Biochemist: The target is a DUF3598 domain-containing protein from Bacteroidota.

Target sequence: MVKLTENRHTFLSCEGIWKSIGYYTGADGEIFTIEGESRIRKERSELIAEIKFSAISGNSMMVRHKFKIIPEVKKDDARWQTALICGIQMDGRIMYMNEYIFLLYQASDSVFSGVENLEMVSETHYKNHGYVFMHEKKIAAWILDWHRVG

Starting minibinder sequence: MLRLNNLGGFGFNFFLMHIANESIKLAKKITGDDYKAEFDVDDKKIIFRLTDLKTGEVITITIPIINIDEQ

Computed backbone of the complex, before any changes:
């Protein structure tokens, strides 16, 4: 196992393949069972996280996104960064704190805000939850269990 | 100074999921239960598929996401 930093976390900090199942709640309170997959690979001194989520219930939704995880000199920190999307690049911080990983945002004049975290249950199991808001209205919430499969 | 959106990590995926869910709800209002809708998006494109449940015919709409650096 190749670790990006000198912390005890195994998810988003080293190479691996993780799968999840859980729930996504939409803006109108709709509840979907969702499945996720995270493929984390090392490229030079950075990690590339490729994240896919799927919801299937008569009509299907599949979203894919990737971001970089960039180590900082400080051991318990990293940066994350997306590719440009419509001329917009998003970035922020990852803080590895004991059993928790917090993904923190670089705030701007965005209409979007959110919180998300992961709790390490074991070296192969993380609990994950988060919320996304648009103009103070919740547009998404999720609760997932991530399990390492490779 | 103009700063970028602060959605990170999994939050951006769930923003995309929100867009997918709203798009499917709109499609259902237009088509009723006669079609199955599928929404697939990444950072490069949106693929929207409508399958006629009576005939099996599939209509695929691909919408590229414009990236200023790639245009």
């Amino acid at each position: 196992m190749v670790k990006l930093t000198e912390n005890r976390h195994t998810f988003l900090s080293c190479e691996g393949i993780w799968k999840s199942i859980g729930y996504y709640t939409g803006a109108d309170g709709e509840i979907f069972t969702i499945e996720g997959e995270s493929r984390i690979r090392k490229e030079r001194s950075e990690l590339i996280a490729e994240i896919k989520f799927s919801a299937i219930s008569g009509n299907s939704m599949m979203v894919r996104h990737k971001f970089k995880i960039i180590p900082e000199v400080k051991k318990d920190d990293a940066r994350w960064q997306t590719a440009l999307i419509c001329g917009i690049q998003m970035d922020g911080r990852i803080m590895y704190m004991n059993e928790y990983i917090f993904l923190l945002y670089q705030a701007s004049d965005s209409v979007f805000s959110g919180v998300e975290n992961l709790e390490m249950v074991s070296e192969t199991h993380y609990k994950n939850h988060g919320y996304v808001f648009m103009h103070e209205k919740k547009i998404a919430a999720w609760i997932l269990d991530w399990h390492r499969v490779g | 100074m103009l700063r970028l959106n602060n959605l990170g990590g999994f939050g951006f995926n769930f923003f995309l999921m929100h867009i997918a869910n709203e798009s499917i709800k709109l499609a259902k209002k237009i088509t009723g239960d006669d079609y199955k809708a599928e929404f697939d998006v990444d950072d490069k494109k949106i693929i929207f598929r409508l399958t006629d449940l009576k005939t099996g015919e599939v209509i695929t709409i691909t919408i590229p996401i414009i990236n200023i650096d790639e245009q």

Structural biologist: Every structure here is a prediction, and every binding outcome is inferred from those structures rather than measured.

Biochemist: What do the binder mutations R3K and M17Y do in the first round?

Structural biologist: R3, on the first strand, touches target S108, and M17, on the helix, rests against target Y24, F53 and M61. Predicted binding is weaker, so the starting design remains the parent, the best design so far. The variant cannot be placed reliably on the target. Tyrosine may be too bulky for methionine's space, but the two mutations aren't separated.

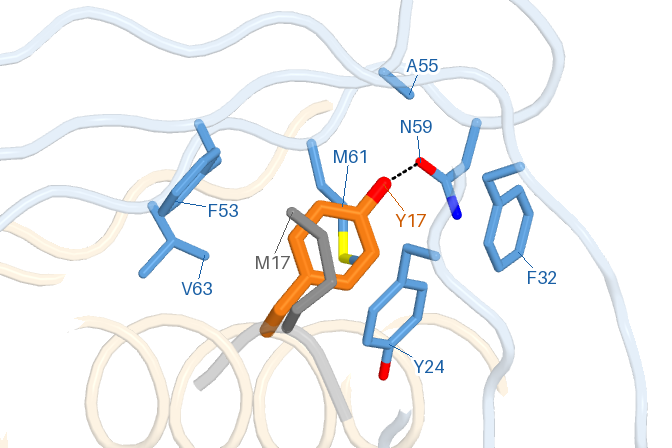
M17Y near target Y24, F53 and M61, with the old side chain gray, the new one orange and target residues blue. Only one of the repeated predictions is pictured each time, with dashes for its possible hydrogen bonds; some don't hold up in repeat predictions, and the text doesn't count them.

Biochemist: What about L2W with F10L?

Structural biologist: L2 grazes target D109, while F10, on the helix, sits among target F11, I51, F53, W142 and W146. The pair is predicted to be harmless but brings no gain, so it isn't kept. W2 brushes target R79, and L10 contacts target I51, F53 and E116. A smaller hydrophobic side chain apparently suffices here.

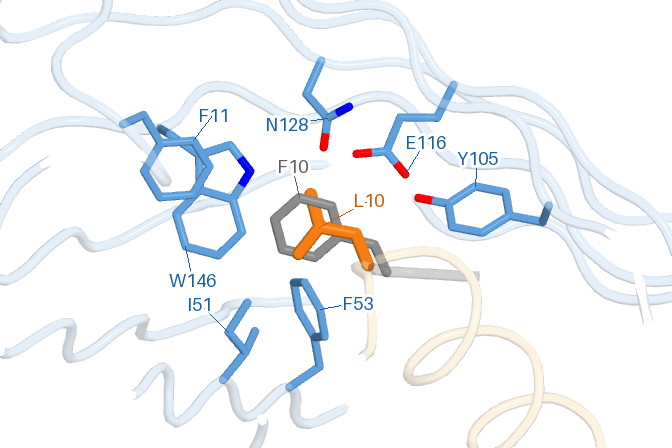
F10L among target F11, I51, F53 and W146.

Biochemist: And L2R with F15W?

Structural biologist: L2 is peripheral, and F15 leans from the helix onto target F112. Predicted binding is about the same, and the parent stays. R2 finds no lasting partner, while W15 still meets target F112, suggesting room for a larger ring.

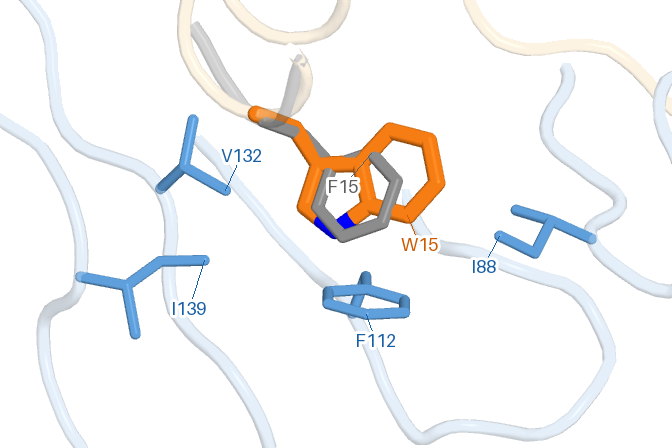
F15W beside target I88, F112, V132 and I139.

Biochemist: How do L7Y and A20D fare?

Structural biologist: Loop residue L7 touches target F112 and V132, and helix residue A20 lies against target M61. The variant is predicted to bind more weakly and is dropped. It has no dependable modelled placement. A charge pressed against methionine could be costly, though the tyrosine may also contribute.

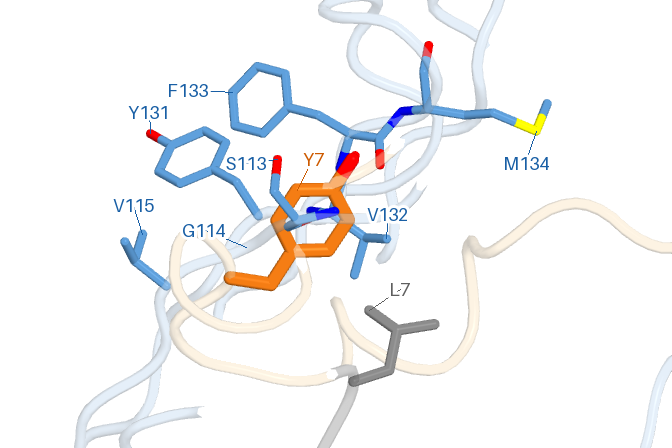
L7Y near target Y131, V132 and F133, with the variant laid onto the parent's pose.

Biochemist: What happens with R3L and L7F?

Structural biologist: R3 makes a backbone hydrogen bond to target S108, and L7 lies on target F112 and V132. Predicted binding hardly changes, so neither mutation is kept. L3 now meets target I88, and F7 meets target Y105 and F112. One set of contacts seems to substitute for another.

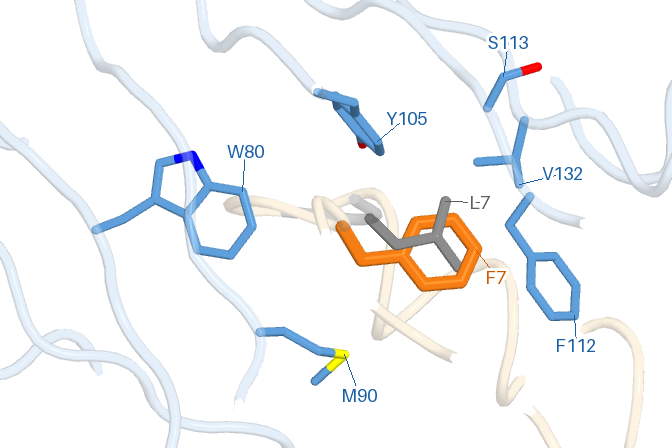
L7F near target Y105, F112 and V132.

Biochemist: What about N13S with E57K?

Structural biologist: N13, on the helix, hydrogen-bonds to the backbone of target I51 and touches target F53. E57, on the fourth strand, has no stable target contact. This variant is predicted to bind much more tightly and becomes the parent.

S13 still touches target F53, but the binder shifts. Its L7 leaves target F112 and V132, while its M1 and R3 pair backbone to backbone with target E72 and I70. The smaller serine may let the binder settle into this arrangement. Its location makes it the likelier cause, although neither mutation is tried alone.

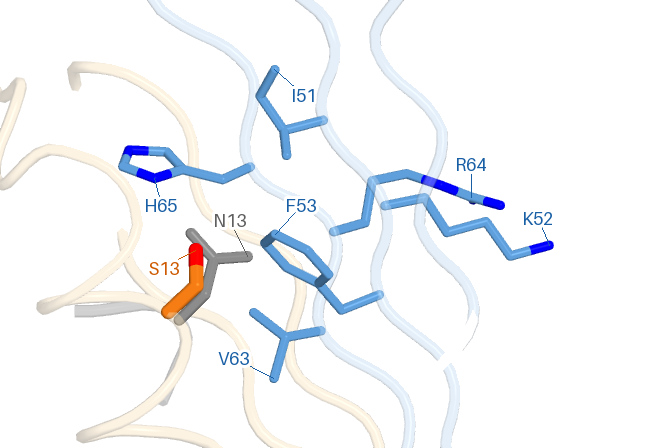
N13S beside target I51, F53 and H65.

Biochemist: On that parent, what do M1Y and A37I do?

Structural biologist: M1 pairs with the backbone of target E72 and touches target V73. A37, on the second strand, pairs with target S60 and M62. Predicted binding is much weaker, and both mutations are discarded. Y1 has no consistent contact, whereas I37 keeps its backbone bonds. A loosened N-terminus may matter, or the bulkier isoleucine may strain the binder's fold.

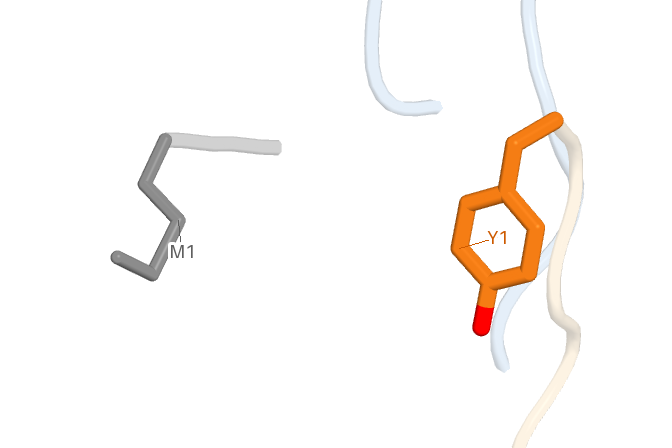
M1Y with the parent laid onto the new pose and no target residue close enough to draw.

Biochemist: Next, F10Y with I63E?

Structural biologist: F10 occupies the largely aromatic pocket around target F11, F53 and W146, and I63, on the fourth strand, touches target C86. The combination is predicted to be harmful, so the parent stands. Y10 stays in the pocket and hydrogen-bonds to target S38, while E63 loses contact. The new bond may not repay the cost of burying a hydroxyl, but losing the isoleucine could also matter.

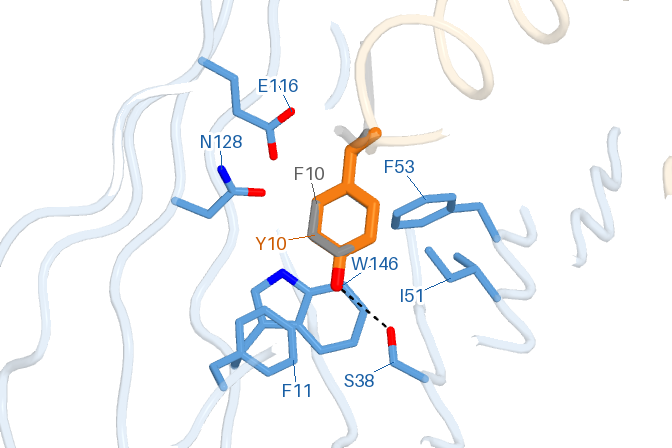
F10Y among target F11, S38, F53 and W146.

Biochemist: And when F10Y comes with I24T?

Structural biologist: F10 starts in the same pocket, and I24, farther along the helix, touches target N59 and M61. Predicted binding is again weaker, and the pair is dropped. Y10 bonds to target S38 as before, and T24 loses target M61. Two setbacks sharing F10Y suggest that the pocket prefers a nonpolar side chain, though each partner mutation also removes a contact.

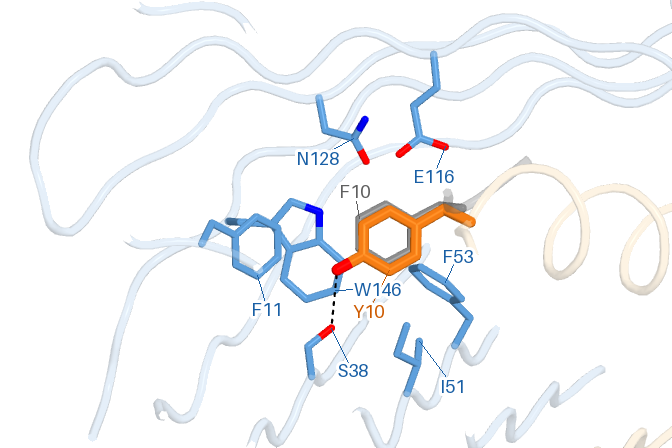
F10Y with target S38, I51, E116 and N128 around it.

Biochemist: What comes of G8R with F14D?

Structural biologist: G8, in the loop, only skims target W80 and Y105. F14, on the helix, nestles among target Y24, I34, F53, W142 and L144. The variant is predicted to bind far more weakly and is set aside. R8 grazes target Q81, and D14 keeps only W142 from that cluster while sitting near target E116. The binder shifts and its first strand unpairs. A carboxylate in a hydrophobic site, beside another negative charge, is the likeliest problem.

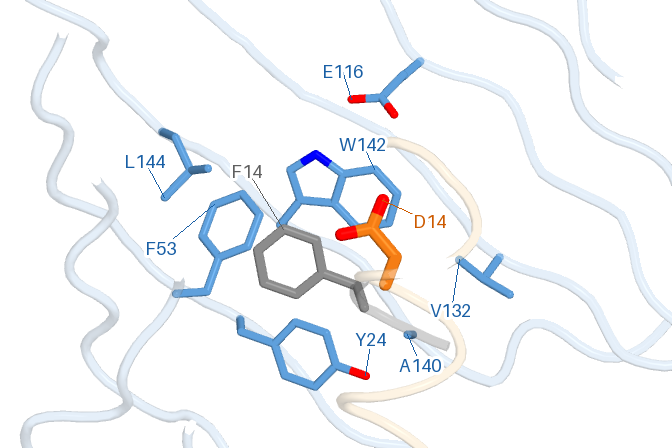
F14D among target Y24, F53, E116 and W142.

Biochemist: How about L4H and E70L?

Structural biologist: L4, on the first strand, contacts target I69, W80 and I94, while E70, in the tail, has no regular partner. The pair is predicted to be harmless, without displacing the parent. H4 only brushes target K68 and Q81, L70 stays free, and the backbone pairing with target I70 and E72 disappears. The contacts don't explain why this costs so little.

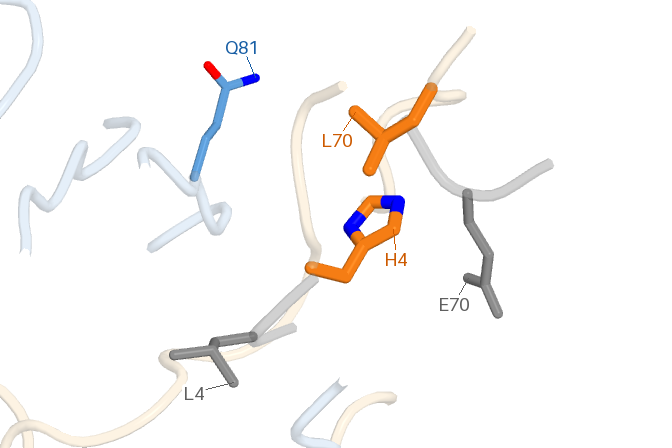
L4H and E70L with target Q81, the parent laid onto the new pose.

Biochemist: What do H18K and I46L do?

Structural biologist: H18, on the helix, touches target I139 and has a backbone hydrogen bond to target Y24. I46, on the third strand, touches target I85. Predicted binding is weaker, so neither is carried forward. K18 keeps both contacts, but L46 disengages, the binder moves and its first strand unpairs. The altered branching at position 46 may disturb packing, though the lysine cannot be excluded.

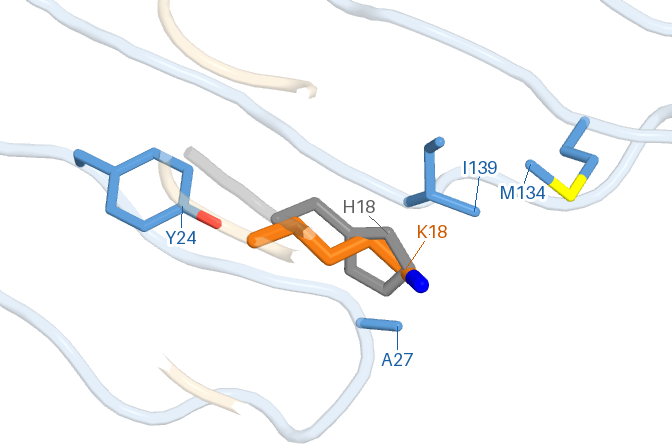
H18K near target Y24, A27, M134 and I139.

Biochemist: And L2A with E38D?

Structural biologist: L2 now lies against target I69 and P71, and E38, on the second strand, against target M62. The variant is predicted to bind about as tightly, and the parent is retained. A2 pairs with the backbone of target I94, and D38 still touches target M62. The first strand seems able to find alternative partners.

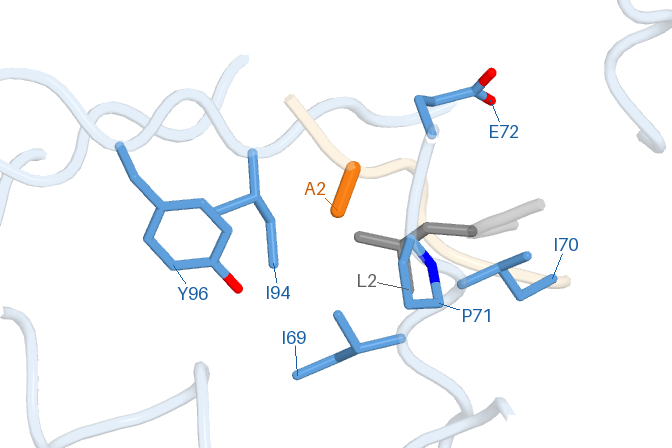
L2A near target I69, P71 and I94, with the parent laid onto the new pose.

Biochemist: What about L4F with N5S?

Structural biologist: L4 touches target I69, W80 and I94. N5, just past the strand, pairs with the backbone of target K68 and hydrogen-bonds to target Q81. Together the mutations are predicted to be helpful, and this becomes the parent.

F4 reaches target L12, F67, I69, I94 and L103. S5 keeps the pairing and trades the Q81 bond for another to the backbone of target K68. The ring probably fills a hydrophobic recess more fully while serine secures the adjoining backbone, but the credit can't be divided.

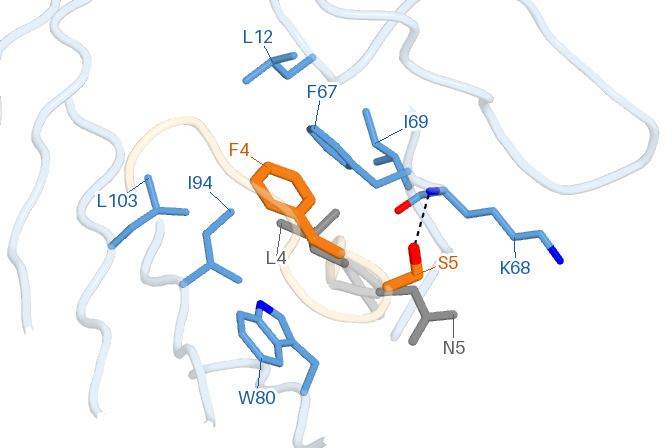
L4F and N5S among target L12, F67, K68, I69 and L103.

Biochemist: From there, how do F14I and I66Y fare?

Structural biologist: F14 contacts target Y24, F53, W142 and L144. I66, on the fourth strand, bonds through its backbone to target T82 and A83 and touches target I85. Predicted binding is essentially unchanged, so the parent stays. I14 meets target Y24, V132 and W142, and Y66 pairs with target L84. Set beside F14D, this suggests that position 14 needs hydrophobicity more than a ring.

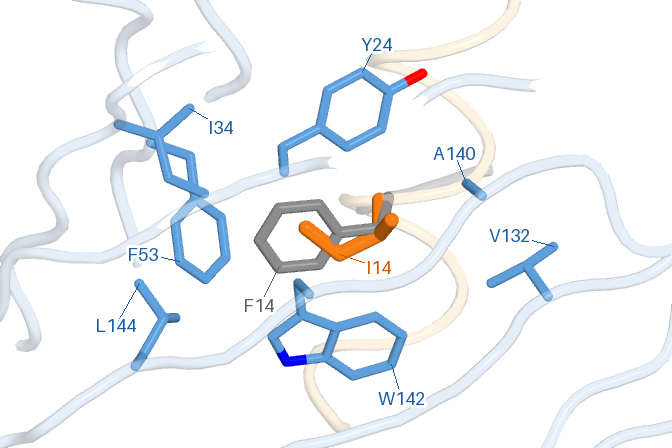
F14I among target Y24, F53, V132 and W142.

Biochemist: What happens with L16A and F39E?

Structural biologist: L16, on the helix, and F39, on the second strand, both touch target V63, and F39 pairs with target M62 and R64. The mutations are predicted to be very harmful and are dropped. Those local contacts survive, yet binder M1 loses target E72. Removing hydrophobic bulk and adding a charge may unsettle the packing between the binder's helix and sheet.

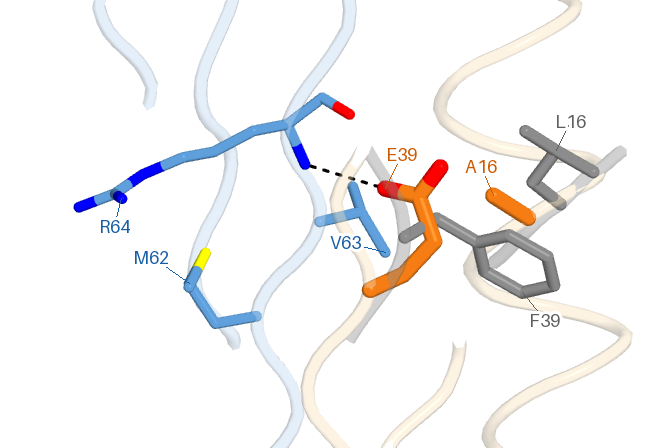
F39E and L16A beside target M62, V63 and R64.

Biochemist: And F39L with I66L?

Structural biologist: F39 lies along target M62 to R64, and I66 contacts target T82, A83 and I85. Predicted binding is far weaker, leaving the parent in place. L39 keeps its contacts, but L66 merely grazes target L84. Both replacements of F39 accompany large losses, so its ring may support the binder's shape, although neither is isolated and the lost bonds at position 66 could contribute.

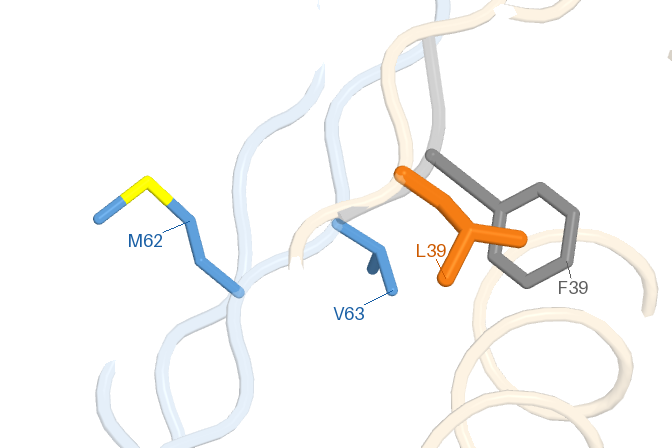
F39L beside target M62 and V63.

Biochemist: Which design comes out best overall?

Structural biologist: The one carrying L4F, N5S, N13S and E57K. It is predicted to bind much more tightly than the start, with a confidently modelled interface.

Final sequence: MLRFSNLGGFGFSFFLMHIANESIKLAKKITGDDYKAEFDVDDKKIIFRLTDLKTGKVITITIPIINIDEQ

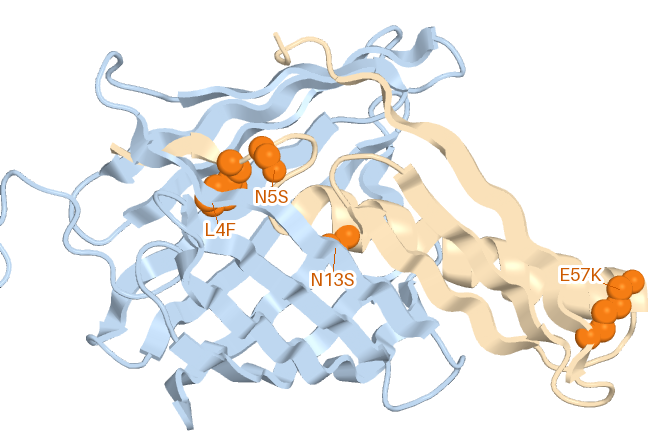
The whole final complex, with the target pale blue, the binder pale orange and the side chains changed by L4F, N5S, N13S and E57K as orange spheres.

Biochemist: So what does this target want from a binder?

Structural biologist: The predictions favor a hydrophobic helix face flanked by strands that pair with the target's backbone. Binder F10 and F14 fill the region around target F53, with leucine tolerated at 10 and isoleucine at 14. Binder F15 covers target F112, where tryptophan also fits, and binder M17, A20 and I24 surround target M61. At the polar edge, binder K25 forms salt bridges with target D28 and E30, though no mutation tests them.

The binder's second strand pairs along target S60 to K66, its N-terminal stretch along K68 to E72, and its fourth strand with A83 and I85. The predicted gains come with a small serine at 13, alongside E57K, and with phenylalanine at 4 next to serine at 5. Position 2 accepts varied side chains.

The predictions favor keeping F39 and M1, and avoiding acidic residues at the hydrophobic positions 14, 20, 39 and 63 and tyrosine at 10 or 17. Because every round changes two residues, each of these preferences remains an inference.